# Binder substitutions against a Pseudomonas helix-turn-helix regulator

Our target was a helix-turn-helix transcriptional regulator from Pseudomonas.

Target sequence: MTRNASMVLGQRIRTLRKGLGLTQAQLAESLDYEPMTISRFERGEYSPGFDALHQLAKALNVSLVSLLEAEATEALDADELRHQLCDIIYEIEDPKILMGMLKAVRKVRKDG

Starting minibinder sequence: PSAEEIVYATLVREAKSARVLIAIMIIAVILAKNNPGVTFSKKDRKKIAKYVGKAKAKPNDMKNAEKNLKKVMKILGRAEREAAAQ

Computed backbone of the complex, before any changes:
Amino acid sequence: MTRNASMVLGQRIRTLRKGLGLTQAQLAESLDYEPMTISRFERGEYSPGFDALHQLAKALNVSLVSLLEAEATEALDADELRHQLCDIIYEIEDPKILMGMLKAVRKVRKDG
Amino acid sequence: PSAEEIVYATLVREAKSARVLIAIMIIAVILAKNNPGVTFSKKDRKKIAKYVGKAKAKPNDMKNAEKNLKKVMKILGRAEREAAAQ
């Protein structure tokens, strides 16, 4: 779980950096970091702290909310998807909606 | 102001719903666990769980989400500063 979230954030940093045409060294220089630090963030090896997150959002020209939201679904594995589904389900309070979801899930399992 | 106070103010300004703040609160906790040198006492872990739970209990209440986010971020920020001081 922890590793997957750091990998998702890291992939997002890499995508935004490349979209701006920046190398890891150029991004690191603008933030007064070593290039290895940016590489580690992008690989999900280390998570940026709050100061680094704030500076990265500014340097990558995105809102901090956009940087932190897990919006990329393409690299998600089953454990990460399961976690996100659970979070969504716990935010639904209407039992009628939950029952409908339960019926749909049961049907998918039987057909698969 | 501290890094966590700046981030808190930014998130409150940028977030369009309580659900976004709650999701980001959970993400921030997960990311802090992968920050080298950052550790949480059993007491801090219980407090974080409590505040996350309080925020999730009212998933459309923006002020409640802001209040609990602030409390969680104070714990996370202190832990980051303590790790950096090593």

Every structure and every effect on binding here was a computer's prediction, and none was measured.

## 1. E to Y at position 14

We began in the binder's first helix, where E14 lay against target S63, L64 and V65 and hydrogen-bonded to the backbone of L64 and V65. With tyrosine there, the predicted direction of binding was downward. The mutant could not be placed reliably on the target. Probably a bulky ring could not reproduce glutamate's backbone bonds.

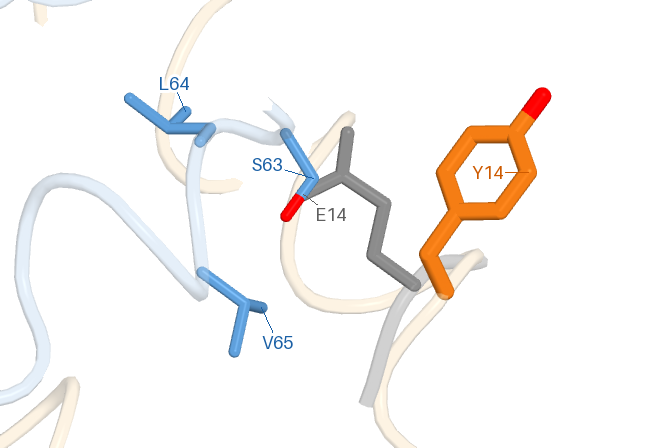
E to Y at position 14, with the old side chain gray, the new one orange, and target S63, L64 and V65 blue. These views use one predicted model apiece and draw its polar contacts as dashes; the text goes by what most predictions agree on, which may be fewer bonds.

## 2. E to G at position 14

Next, the same backbone-bonding glutamate became glycine. This mutant was expected to bind less avidly than the parent sequence, and its position on the target was uncertain. Glycine has no side chain to accept hydrogen bonds, and it may also have loosened the helix.

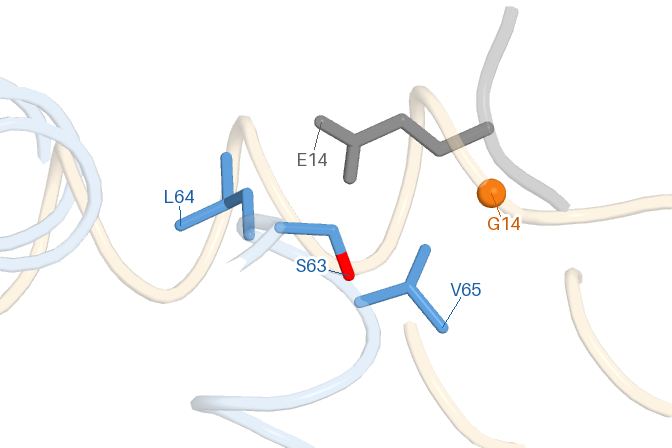
E to G at position 14, beside target S63, L64 and V65.

## 3. L to Y at position 31

In the binder's second helix, L31 nestled among target A5, S6, L9 and S47, its backbone hydrogen-bonded to S47. Once tyrosine went in, the modelled interaction was undermined. No trustworthy arrangement emerged, but the larger, hydroxyl-tipped ring plausibly overfilled a space that suited leucine.

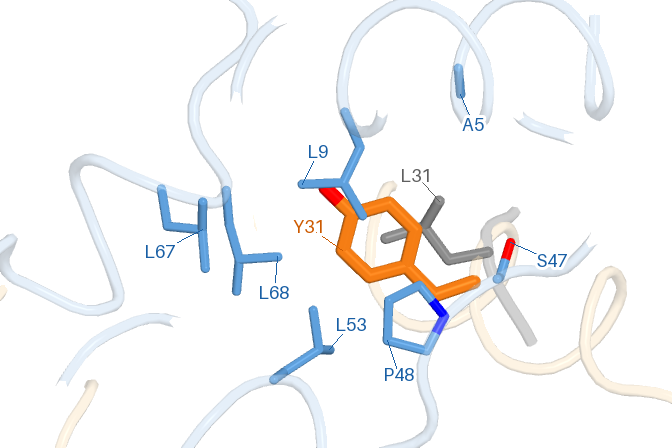
L to Y at position 31, among target residues including A5, L9 and S47.

## 4. P to F at position 59

Binder P59 sat in a loop, with no lasting hold on the target. Following its replacement by phenylalanine, the complex was predicted to be about equally stable, so the parent sequence stayed. The ring reached target H83, while binder N34 lost its backbone-to-backbone bond with target S47. Perhaps the gain and the loss cancelled.

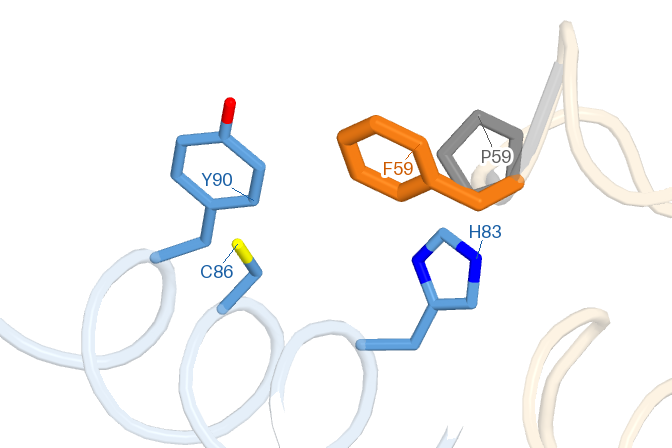
P to F at position 59, near target H83, C86 and Y90.

## 5. L to P at position 11 and I to V at position 22

Here two substitutions came together. Binder L11, in the first helix, touched target L64 and V65, whereas binder I22, in the second, made no consistent contact. Computed binding deteriorated, and the binder's placement was unresolved. A helix-breaking proline was the natural suspect, although this mutant alone could not separate the two.

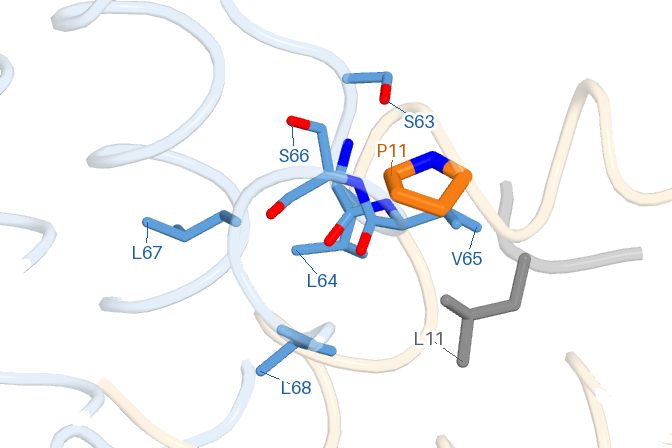
L to P at position 11, beside target S63 through L68.

## 6. G to F at position 77

G77, in the binder's fourth helix, only grazed target F50. What phenylalanine produced there was weaker predicted binding, with no dependable model of the complex. Binder M73, L76 and E80 already surrounded target F50, so there may have been no room for another ring.

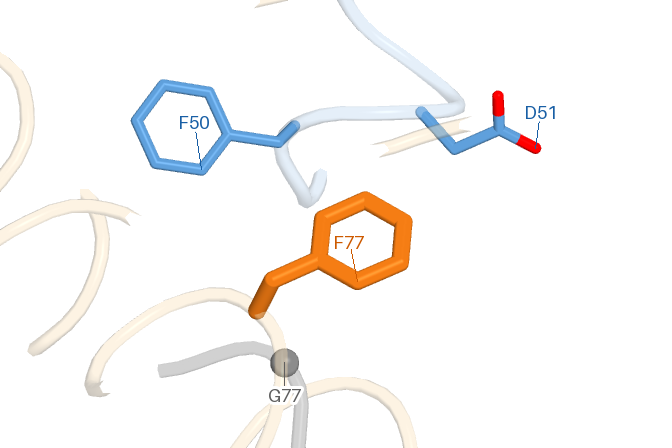
G to F at position 77, near target F50 and D51.

## 7. T to E at position 10 and E to Q at position 14

Back in the first helix, binder T10 rested on target L64, and binder E14 held the backbone of target L64 and V65. With both substituted, predicted binding moved neither clearly up nor down, and neither change was kept. Binder E10 still touched target L64; binder Q14 no longer leaned on it but retained the backbone bonds. That suggested position 14 needed a well-placed hydrogen-bond acceptor more than a charge.

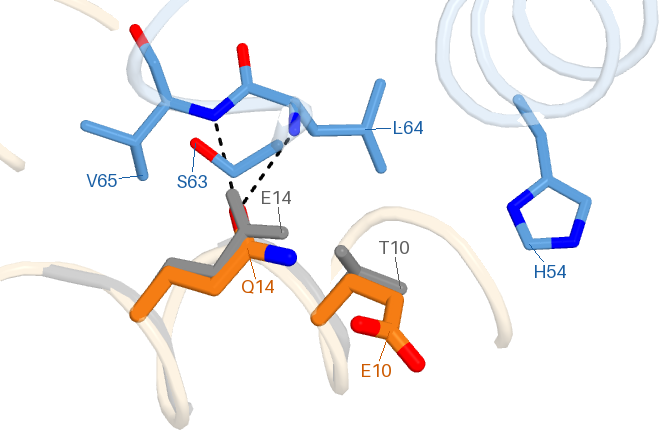
T to E at position 10 and E to Q at position 14, with target H54, S63, L64 and V65.

## 8. T to Y at position 10

Then binder T10, that neighbor of target L64, became tyrosine. This mutant was predicted to bind less avidly than the parent sequence, and it found no convincing seat on the target. Since flexible glutamate had been accommodated in the previous pair, the ring's rigid bulk was a likely cause.

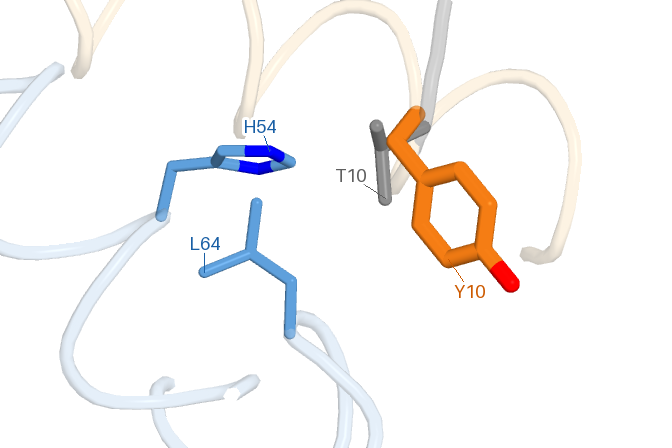
T to Y at position 10, beside target H54 and L64.

## 9. V to E at position 7

One helical turn away, binder V7 pressed against target F50 and L64. Once it became glutamate, the computed interaction was weakened. The new contacts could not be established, but burying a charge between hydrophobic side chains was probably costly.

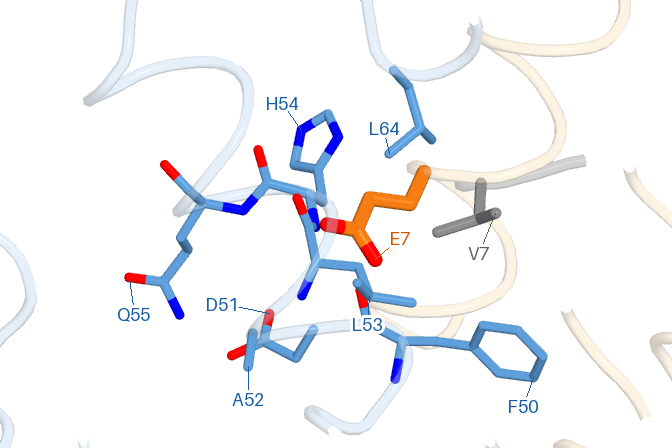
V to E at position 7, with target F50 through Q55 and L64.

## 10. N to S at position 35

In the loop after the second helix, binder N35 just brushed target S47, P48 and G49. Following the substitution to serine, the complex was predicted to be less stable, and its geometry was uncertain. The shorter side chain may have fallen out of reach of the target's loop.

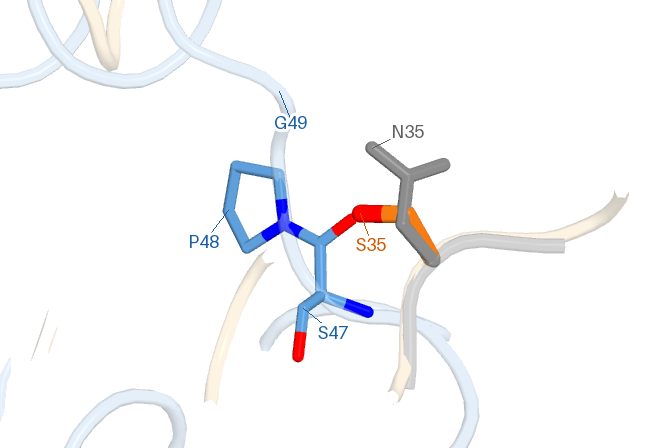
N to S at position 35, beside target S47, P48 and G49.

## 11. I to V at position 22

Now binder I22, which had no regular partner on the target, became valine on its own. Predicted binding remained comparable, and the starting design was still the parent sequence. Valine found no partner either, though binder I30 lost touch with target T2. This pointed to the proline as the trouble in mutant 5.

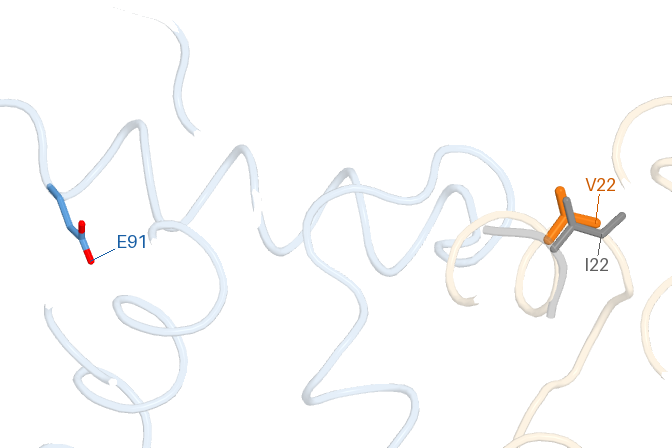
I to V at position 22, with target E91.

## 12. A to R at position 23

Next door, binder A23 also lacked a persistent contact. What arginine produced there was tighter predicted binding, and this mutant became the parent sequence. Binder R23 formed a salt bridge with target E69, the likely source of the gain: a long, positive side chain could reach a carboxylate that alanine could not.

Elsewhere, binder I24 shifted from target V65 to E69. The backbone of target S47 gained a hydrogen bond with binder N35 and lost its bond with the backbone of binder N34.

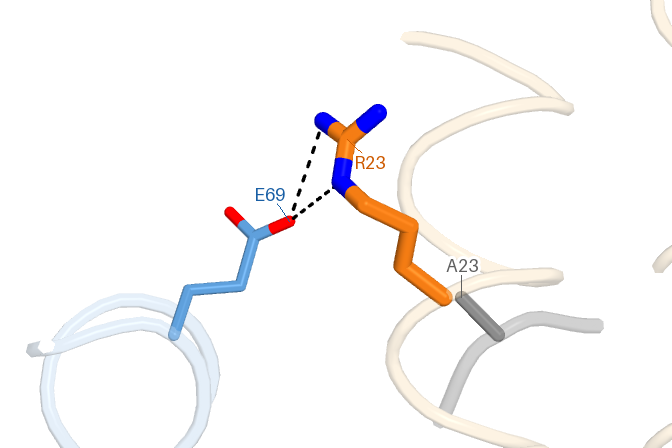
A to R at position 23, with target E69.

## 13. N to Q at position 35

In this new parent sequence, binder N35 lay against target S47 and bonded to its backbone. With glutamine there, the predicted direction of binding was sharply upward, and the substitution was carried forward alongside R23.

Binder Q35 still touched target S47 but bonded to the backbone of target P48. Binder N34 gained bonds to the backbone of target G44 and E45, and binder I24 returned from target E69 to V65. Glutamine's extra methylene may have let the binder settle better along the target's loop, a preference for reach that also fitted the serine result.

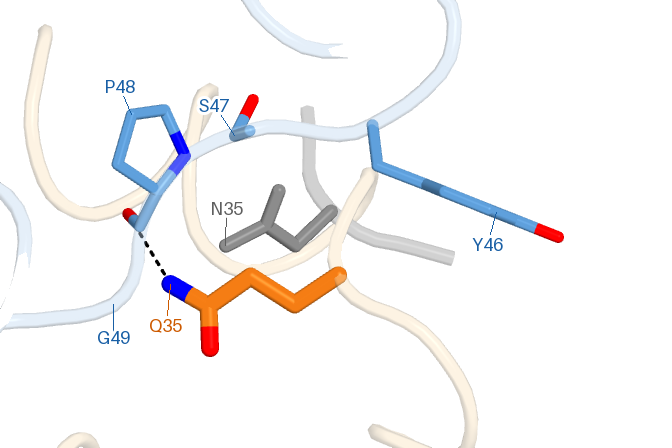
N to Q at position 35, beside target Y46, S47, P48 and G49.

## 14. V to Q at position 20

V20, in the binder's second helix, touched target E69. The glutamine mutant was expected to bind about as well as the parent sequence, and it was not retained. Binder Q20 kept that contact, added a hydrogen bond to target E69 and reached target V65. However, binder R19 slipped off target H83 and binder I24 off target L68, which may have offset the additions.

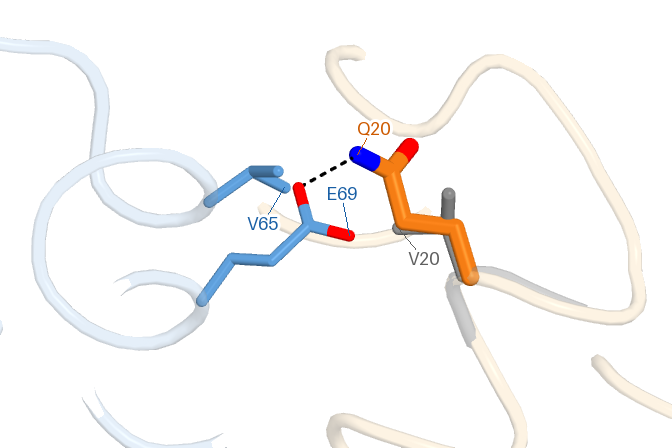
V to Q at position 20, near target V65 and E69.

## 15. E to Q at position 14 and L to V at position 31

This pair involved binder E14, on the backbone of target L64 and V65, and binder L31, among target A5, S6, L9 and S47. Once both substitutions were made, the modelled interaction was severely undermined.

Binder Q14 preserved glutamate's contacts, but binder V31 reached only target L9 and lost the backbone bond to target S47. Other contacts shifted too, with binder E4 leaving target F50. The short, branched valine seemed the likelier cause, given mutant 7, but it was not tested alone.

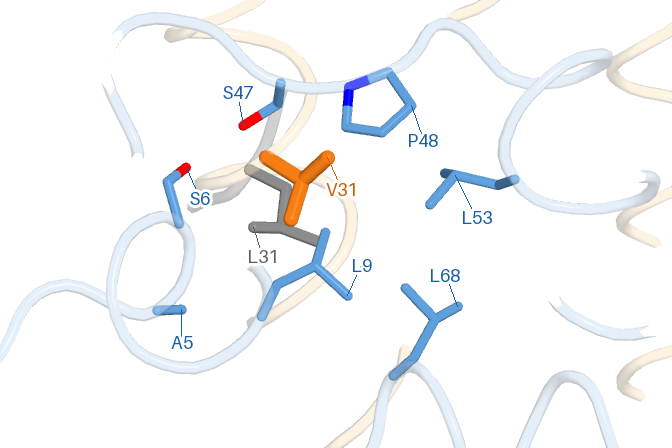
L to V at position 31, among target residues including A5, S6, L9 and S47.

## 16. E to F at position 4

Near the start of the first helix, binder E4 leaned on target F50. Following the substitution to phenylalanine, the complex was predicted to be far less stable. You might have expected the rings to stack, but binder F4 made no sustained contact. Binder E80 also lost its packing against target F50, and binder I30 left target A5, although binder I24 gained target E69. The ring may have disturbed how the helices sat, though these contacts did not fully explain so large a drop.

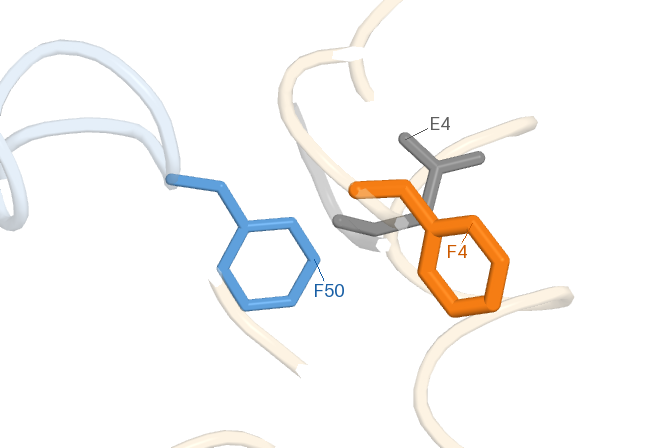
E to F at position 4, with target F50.

## 17. A to L at position 28 and P to Y at position 59

Neither binder A28, in the second helix, nor binder P59, in its loop, had a steady partner on the target. After both substitutions, predicted binding improved, and both were kept.

Binder L28 met target F50 and L68, and binder Y59 lay against target H83. Binder I27 also reached target L68, and binder N34 gained a hydrogen bond to target S47. Leucine may have filled a hydrophobic gap, and a ring at position 59 had made little difference earlier, but the credit could not be divided.

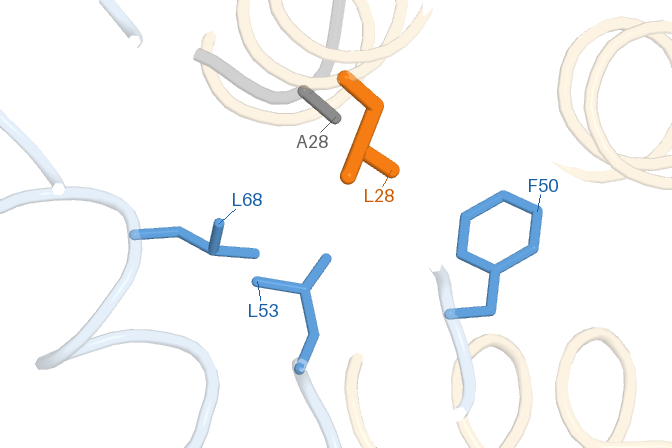
A to L at position 28, with target F50, L53 and L68.

## What the predictions favored

The best design was mutant 17, predicted to bind far better than the start. It carried A to R at position 23, A to L at position 28, N to Q at position 35 and P to Y at position 59.

Final sequence: PSAEEIVYATLVREAKSARVLIRIMIILVILAKNQPGVTFSKKDRKKIAKYVGKAKAKYNDMKNAEKNLKKVMKILGRAEREAAAQ

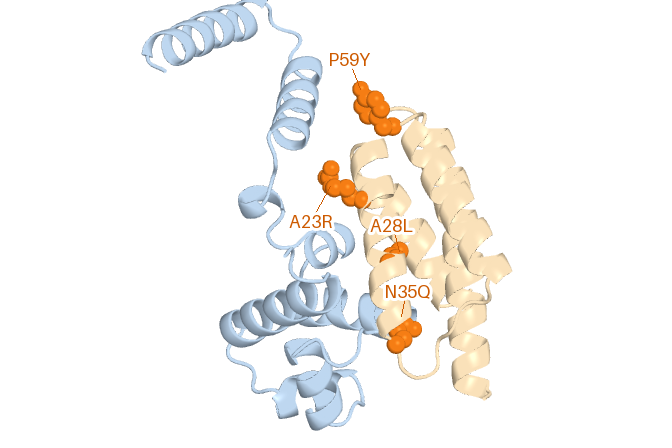
The whole final complex, with the target pale blue, the binder pale orange, and side chains that differ from the start as orange spheres.

So what did this target want? The predictions favored well-fitted aliphatic side chains over target F50, L64, V65 and L68, supplied by binder V7, L11, I24, I27 and L28. Binder A3, E4, M73, L76 and E80 closed in around target F50. At binder position 31, leucine appeared to be the size that suited target A5, S6 and L9.

Around that core, they favored polar groups with enough reach. Binder position 14 called for an acceptor for the backbone of target L64 and V65. Binder N34 and Q35 lined the target loop around S47, although the bond to target P48 did not persist in the final model. Binder R23 and R19 paired with target E69 and D87, respectively. A ring at binder position 59 could touch target H83, with no demonstrated benefit of its own.

The predictions argued against the aromatic rings tried at binder positions 4, 10, 14, 31 and 77, and against glutamate at 7, glycine at 14 and serine at 35. Proline at 11 and valine at 31, each seen only in a pair, were probably best avoided too.